# Editing a nanobody against a putative Bacillales lipoprotein

The target is a putative lipoprotein from Bacillales, or possibly one domain of it: MRFASICFLFLLLAGCSKELDYTEVELNSAGKDVQEFIHKVRKDNGYYLFMDGEDTYYLFLNGSIAESGETAIHFPDLQIEAQQDVLKLSVRESRVAGDSTEIGPKSAVLYRIQKDRSYDTLLLEVNGEETSFDGIGM

The starting binder is a nanobody: QVQLVESGGGLVQPGGSLRLSCAASGFTFSDAIMNWYRQVPGQGLEWVTSIFRRGLAFYADSVKGRFTVSRDNPKSTVSLQMNSLKPEDTGVYYCMAIGVDNSLIPHWGQGTQVTVSS

Computed backbone of the complex, before any changes:
Amino acid sequence: MRFASICFLFLLLAGCSKELDYTEVELNSAGKDVQEFIHKVRKDNGYYLFMDGEDTYYLFLNGSIAESGETAIHFPDLQIEAQQDVLKLSVRESRVAGDSTEIGPKSAVLYRIQKDRSYDTLLLEVNGEETSFDGIGM
Amino acid sequence: QVQLVESGGGLVQPGGSLRLSCAASGFTFSDAIMNWYRQVPGQGLEWVTSIFRRGLAFYADSVKGRFTVSRDNPKSTVSLQMNSLKPEDTGVYYCMAIGVDNSLIPHWGQGTQVTVSS
């Protein structure tokens, strides 16, 4: 009974069965428009959003540009929470002194975020502080 | 109350120049991503350029090398210098802000008419 209706019910529930999910991805796995955006913005440190159609955000976190005598910024963790029309992105960042070859987390990280529904507000927090995106592409 | 007010449109001959301005109020301008769009007769709404918080700018292929976007964060203004204008640039030019108060909902100005004709 349950499996006999799956194909029909699956088509009817496709939009309702979307899940909010995110994963770290390599740049070459993204479409051409995303790759071009990232290549332009990665010249500057910051937090960048690319809105790829209706269902997908790309979040690019760049800490890899260091002035002489400064440390790079690393991004060990991302947490995503949804409440009603607010999607909260909680980023952890840290600075690591000295030799970057000993650093585990990357200083440039790309996340693909698959939305379960539309959100009016995308709240970015970095180390618990509300922060604005440095750039938003579409 | 978010407001965006465009100015500087007008009638110009092909090859001429115009400078558009967008005055913003009611939000923290330096936090927003500012954009220019245009409504071209028969083609719908078209993205022209974007400028990020610290001045990194992006351009549609149709305007690269001819248009320059800039922002003055202390004065809460974004400007569009349009050189070597063509009849195809004719349209209503809209200023748009995104990222206001962490919102992805765009805020639009009323638009300013640019007409490029002999």

Numbering is sequential along each chain, with no antibody scheme. Every verdict on binding is computed from structures that are themselves predicted, not measured.

The binder's CDR2 lies against target helix residues Phe37, Lys40 and Val41, with its arginines reaching target loop residue Asp134. CDR1 touches target Ser132, Gly135 and Ile136, while CDR3 meets the strands carrying target Leu49, Met51, Tyr57 and Leu122. Each round edits the current lead, initially this starting binder.

## p.Arg53Leu/p.Gly99Ser/p.Asn102Leu

Does this trio improve predicted binding? No, it makes it far worse. Arg53 had a salt bridge to target Asp134, Gly99 grazed target Ile136, and Asn102 hydrogen-bonded backbone to backbone with target Leu122. The variant cannot be placed reliably, so the cause stays unresolved.

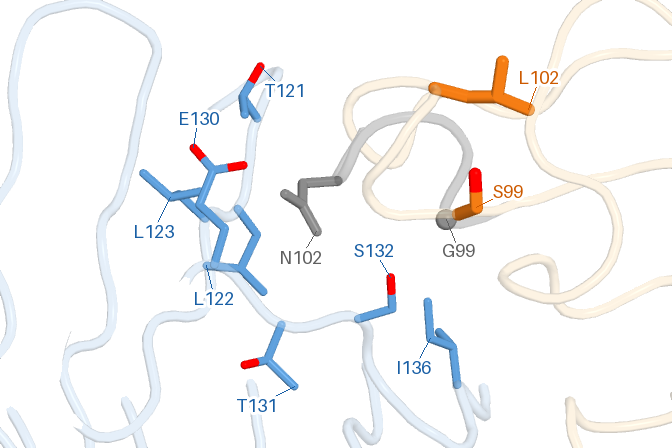
p.Asn102Leu/p.Gly99Ser overlaid on the earlier pose near target Leu122 and Ile136, with old side chains gray, new ones orange and target residues blue. In every panel, a dashed line is a polar contact in that particular model; the description keeps to bonds found in a majority of the models.

## p.Asp31Asn/p.Leu56Tyr

Is this pair's predicted effect on affinity positive, negative or null? Negative. In CDR1, Asn31 only brushes target Ser132, where aspartate packed. In CDR2, Tyr56 rests on target Asp44 instead of Val41, giving up a hydrophobic match. Either change could be responsible.

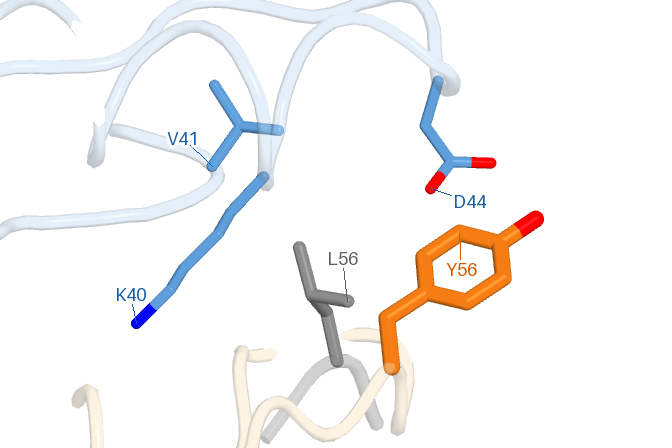
p.Leu56Tyr beside target Lys40, Val41 and Asp44.

## p.Leu56Asp/p.Asn102Trp

Will these edits let the binder engage more strongly? No, less strongly, by prediction. Trp102 keeps the backbone bond and adds packing on target Leu123, but Asp56 puts a negative charge near target Asp44. Repulsion is a plausible cost, and binder Phe58 also leaves target Phe37.

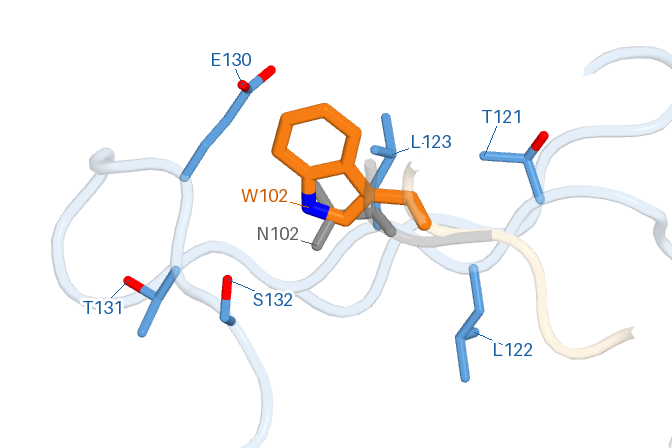
p.Asn102Trp among target Thr121, Leu122 and Leu123.

## p.Arg53Val/p.Met96Trp

Does this pair leave modelled binding unchanged? No, it goes down. Val53 still packs on target Asp134 but cannot form a salt bridge, which may matter. Trp96 in CDR3, like methionine, hardly reaches target Met138, and binder Phe58 loses target Phe37.

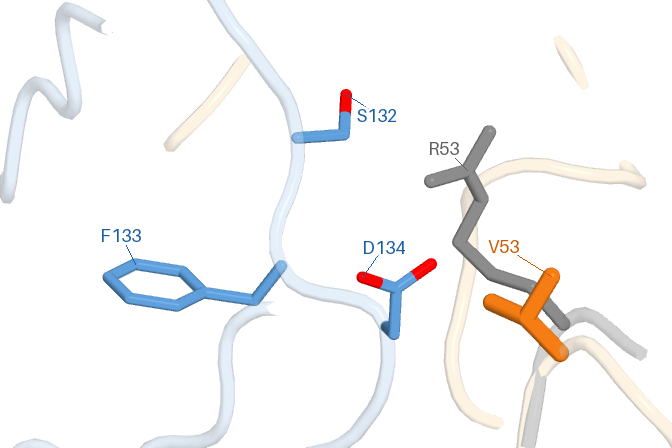
p.Arg53Val beside target Ser132, Phe133 and Asp134.

## p.Leu56Lys

True or false: p.Leu56Lys would outperform the current lead. False, they are predicted to roughly tie. Lysine trades packing on target Val41 for a salt bridge to Asp44 and a hydrogen bond to the Lys40 backbone. Binder Phe52 and Phe58 lose target Ile136 and Phe37 respectively, perhaps cancelling the gain. The edit is not kept.

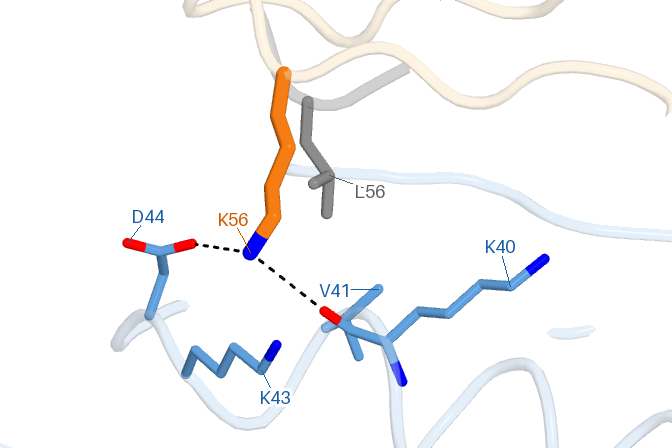
p.Leu56Lys near target Lys40 and Asp44.

## p.Leu56Tyr/p.Phe58Asp/p.Met96Trp

Do these edits affect binding? They seem to: predicted binding weakens sharply. Tyr56 moves from target Val41 to Lys40, and Trp96 packs on target Met138. Asp58 gains a salt bridge to target Lys40 but abandons Phe37. The charge pair may be poor compensation for lost hydrophobic packing.

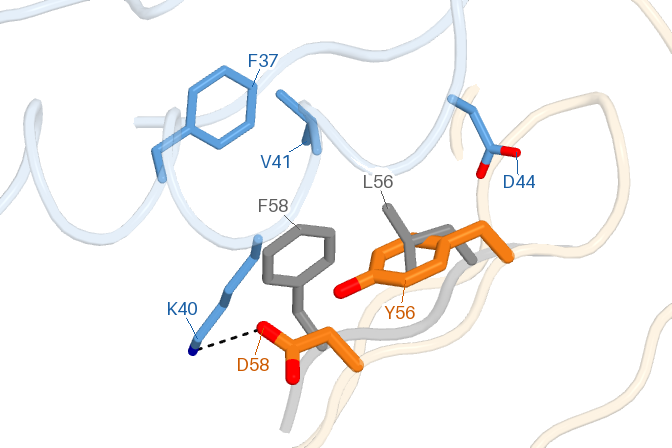
p.Phe58Asp/p.Leu56Tyr against target Phe37, Lys40, Val41 and Asp44.

## p.Phe52Leu/p.Gly99Trp/p.Asn102Ile

Does this combination improve predicted binding? No, it is far worse, and no dependable pose emerges. Phe52 in CDR2 had spanned target Phe37, Val41, Gly135 and Ile136. Shrinking it could hurt, as could crowding CDR3 with tryptophan or replacing Asn102.

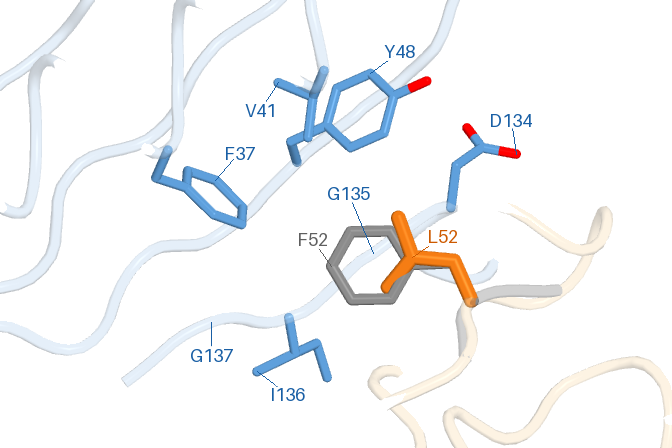
p.Phe52Leu overlaid on the earlier pose near target Phe37, Val41 and Gly135.

## p.Ala32Ser/p.Ile98Phe

Is the computed effect here positive, negative or null? Negative. Position 32 makes no lasting contact either way. Phe98 extends beyond target Ile136 to Met51 and Met138, but binder Leu104 loses target Met51 and Tyr57, and Asn102 loses its backbone bond. The ring may displace the rest of CDR3.

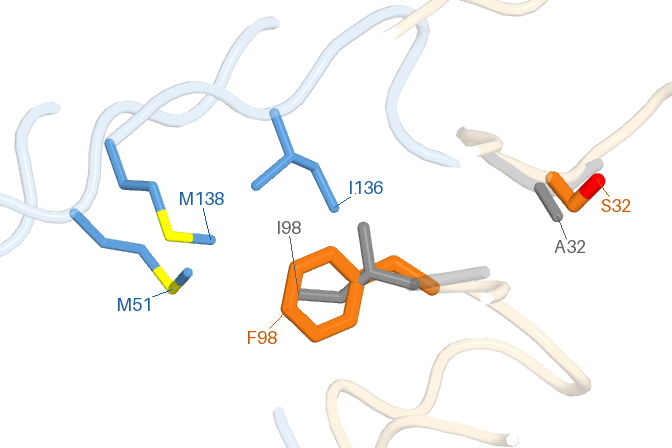
p.Ile98Phe/p.Ala32Ser with target Met51, Ile136 and Met138.

## p.Phe52His/p.Phe58Trp

Will these new rings engage the target more strongly? No, much less strongly in the model. His52 packs only on target Asp134, leaving phenylalanine's hydrophobic patch. Trp58 spreads onto target Val41 and Gly135, and neighboring contacts rearrange. The larger ring apparently cannot do Phe52's job.

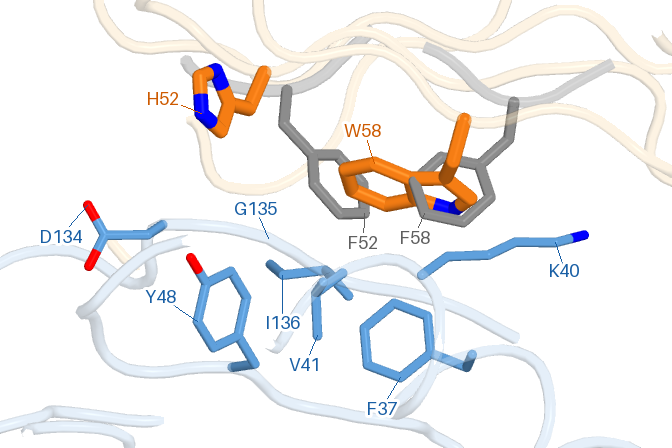
p.Phe52His/p.Phe58Trp around target Phe37, Val41 and Asp134.

## p.Gly99Leu/p.Leu104His

Does this CDR3 pair leave predicted binding unchanged? No, it falls steeply, with no trustworthy placement. Leu104 had nestled among target Leu49, Met51, Tyr57 and Leu122, an unlikely home for polar histidine. Replacing Gly99 might also restrict the loop's shape.

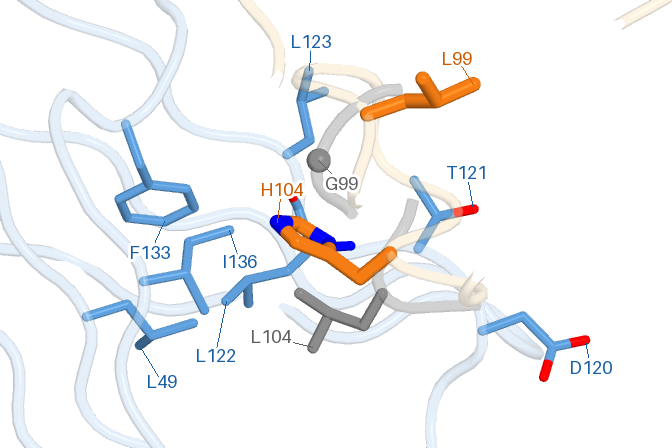
p.Leu104His/p.Gly99Leu overlaid on the earlier pose near target Leu49, Leu122 and Ile136.

## p.Phe52Leu

True or false: p.Phe52Leu alone would beat the current lead. False, it is predicted to underperform. Leucine keeps target Gly135 but loses Phe37, Val41 and Ile136. Hydrophobicity alone seems insufficient without the ring's reach.

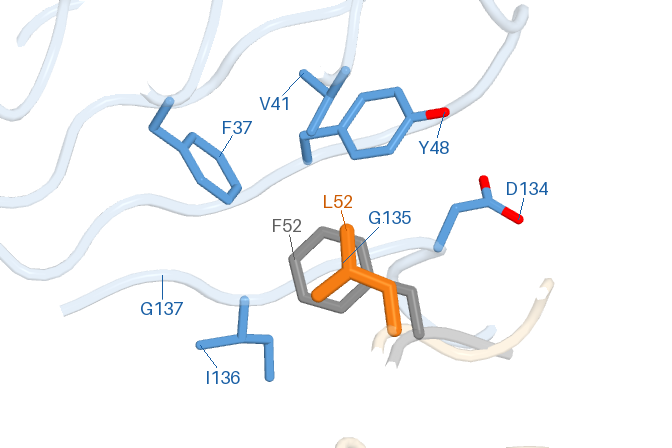
p.Phe52Leu facing target Phe37, Val41, Gly135 and Ile136.

## p.Phe58Ile/p.Tyr59Phe/p.Asp101Gly

Do these edits affect binding? They seem to: predicted binding improves, and all three are carried forward. Ile58 preserves packing on target Phe37 and Lys40, and Phe59 gains a backbone hydrogen bond to that lysine. Position 101 remains out of contact, while binder Phe52 and Arg53 lose some packing. No edit can be credited individually.

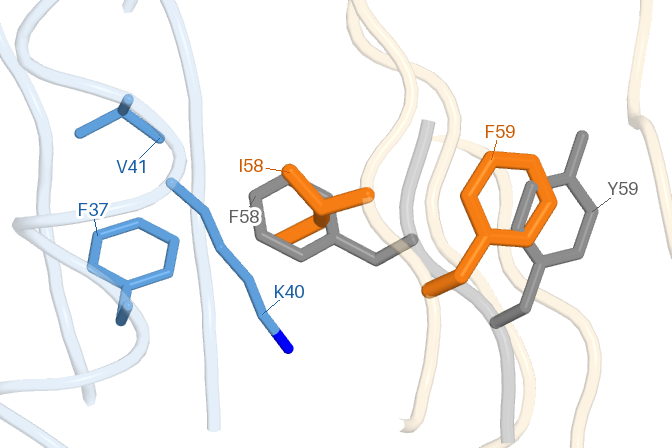
p.Phe58Ile/p.Tyr59Phe beside target Phe37, Lys40 and Val41.

## p.Ile58His/p.Ile98Leu/p.Gly99Leu

Does this trio improve modelled binding? No, it becomes far worse, and the pose is uncertain. Ile58 had covered target Phe37 and Lys40, and Ile98 target Met51 and Ile136. Added polarity or altered shape could disturb these patches, and Gly99 is again replaced.

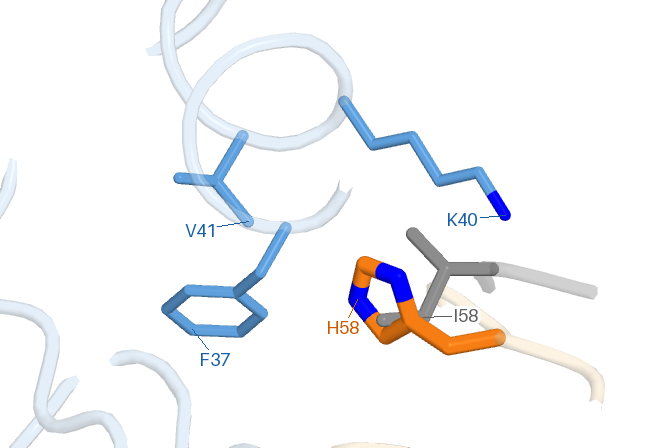
p.Ile58His near target Phe37, Lys40 and Val41.

## p.Arg53Gln

Is this edit's predicted effect positive, negative or null? Strongly negative. In the current lead, Arg53 only skims target Ser132, Phe133 and Asp134. Glutamine skims the last two, and binder Phe52 loses target Tyr48. These contacts hardly explain so large a drop, though positive charge near target Asp134 may matter.

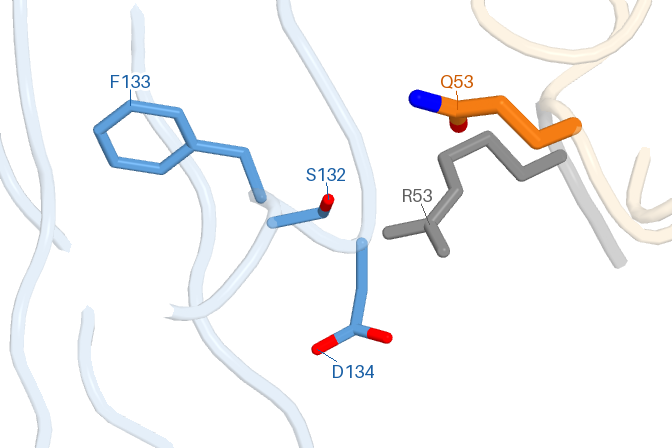
p.Arg53Gln beside target Ser132, Phe133 and Asp134.

## p.Leu56Lys/p.Ser103Ala

Will this pair engage the target more strongly? Yes, by prediction, and both edits join the current lead. Leu56 was by now packing on target Asp44, and lysine adds a salt bridge there. Ala103, like serine, grazes target Asp120. Binder Asn102 gains target Thr121, although Leu104 loses target Leu49. Since lysine alone tied earlier, the gain may depend on Ala103 or the changed background.

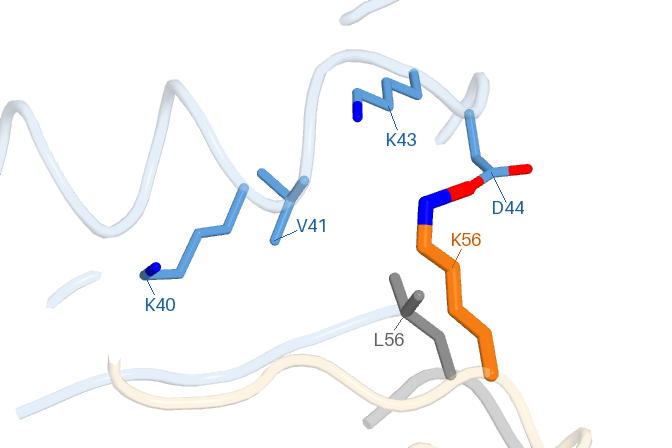
p.Leu56Lys alongside target Lys40 and Asp44.

## p.Phe52Leu on the current lead

Does p.Phe52Leu leave predicted binding unchanged in this background? No, it goes down. Phenylalanine packed on target Val41, Asp134 and Gly135, which leucine only brushes. Again the smaller side chain seems to underfill the space.

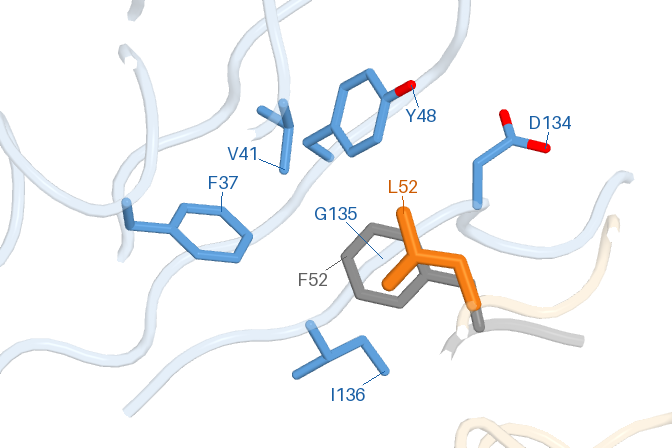
p.Phe52Leu near target Val41, Asp134 and Gly135.

## p.Ile33His

True or false: p.Ile33His would outperform the current lead. True, in the prediction, and it is kept. This CDR1 histidine retains target Gly135 and Ile136 and adds Asp134, where a polar ring plausibly fits better than isoleucine. Binder Phe52 regains target Phe37, while Arg53 loses a hydrogen bond to the target's Phe133 backbone.

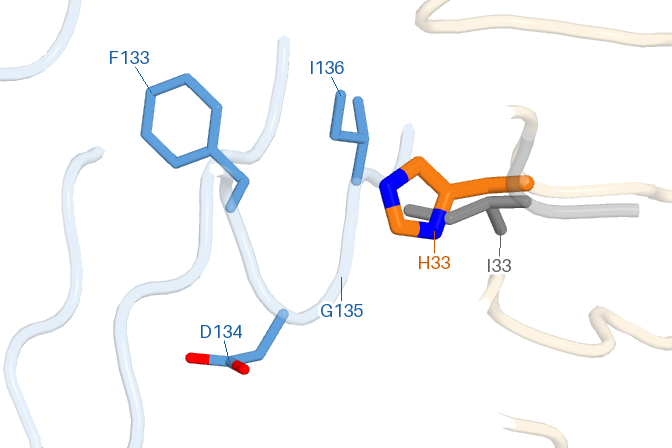
p.Ile33His against target Asp134, Gly135 and Ile136.

## What this target wants

The best design carries p.Ile33His/p.Leu56Lys/p.Phe58Ile/p.Tyr59Phe/p.Asp101Gly/p.Ser103Ala. It has a confidently modelled interface and is predicted to bind far better than the start.

Its sequence is: QVQLVESGGGLVQPGGSLRLSCAASGFTFSDAHMNWYRQVPGQGLEWVTSIFRRGKAIFADSVKGRFTVSRDNPKSTVSLQMNSLKPEDTGVYYCMAIGVGNALIPHWGQGTQVTVSS

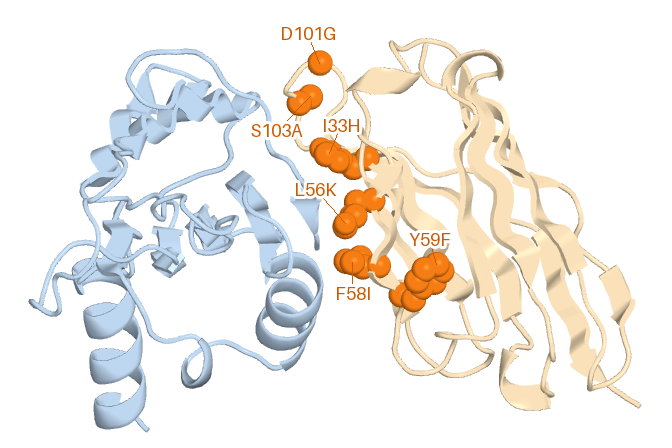
The final complex, with the target pale blue, the binder pale orange and side chains differing from the start as orange spheres.

Along the target's helix, the predictions favor phenylalanine at binder position 52 over Phe37 and Val41, and a hydrophobic residue such as isoleucine at 58. Target Lys40 also engages the binder's Phe59 backbone and framework Trp47 and Asp61. Near the target's acidic residues, they favor histidine at 33 and arginine at 53 by Asp134, and accommodate lysine at 56 by Asp44.

On the strands, they favor keeping aliphatic Ile98 against target Met51 and Ile136, and Leu104 against target Met51, Tyr57 and Leu122.

They argue against shrinking Phe52 or neutralizing Arg53. From combined edits only, they also caution against acid at 56, polar residues at 58 or 104, and bulk at 98. Binder Gly99 looks safest left alone: every variant replacing it lacked a reliable pose, though each carried other edits too.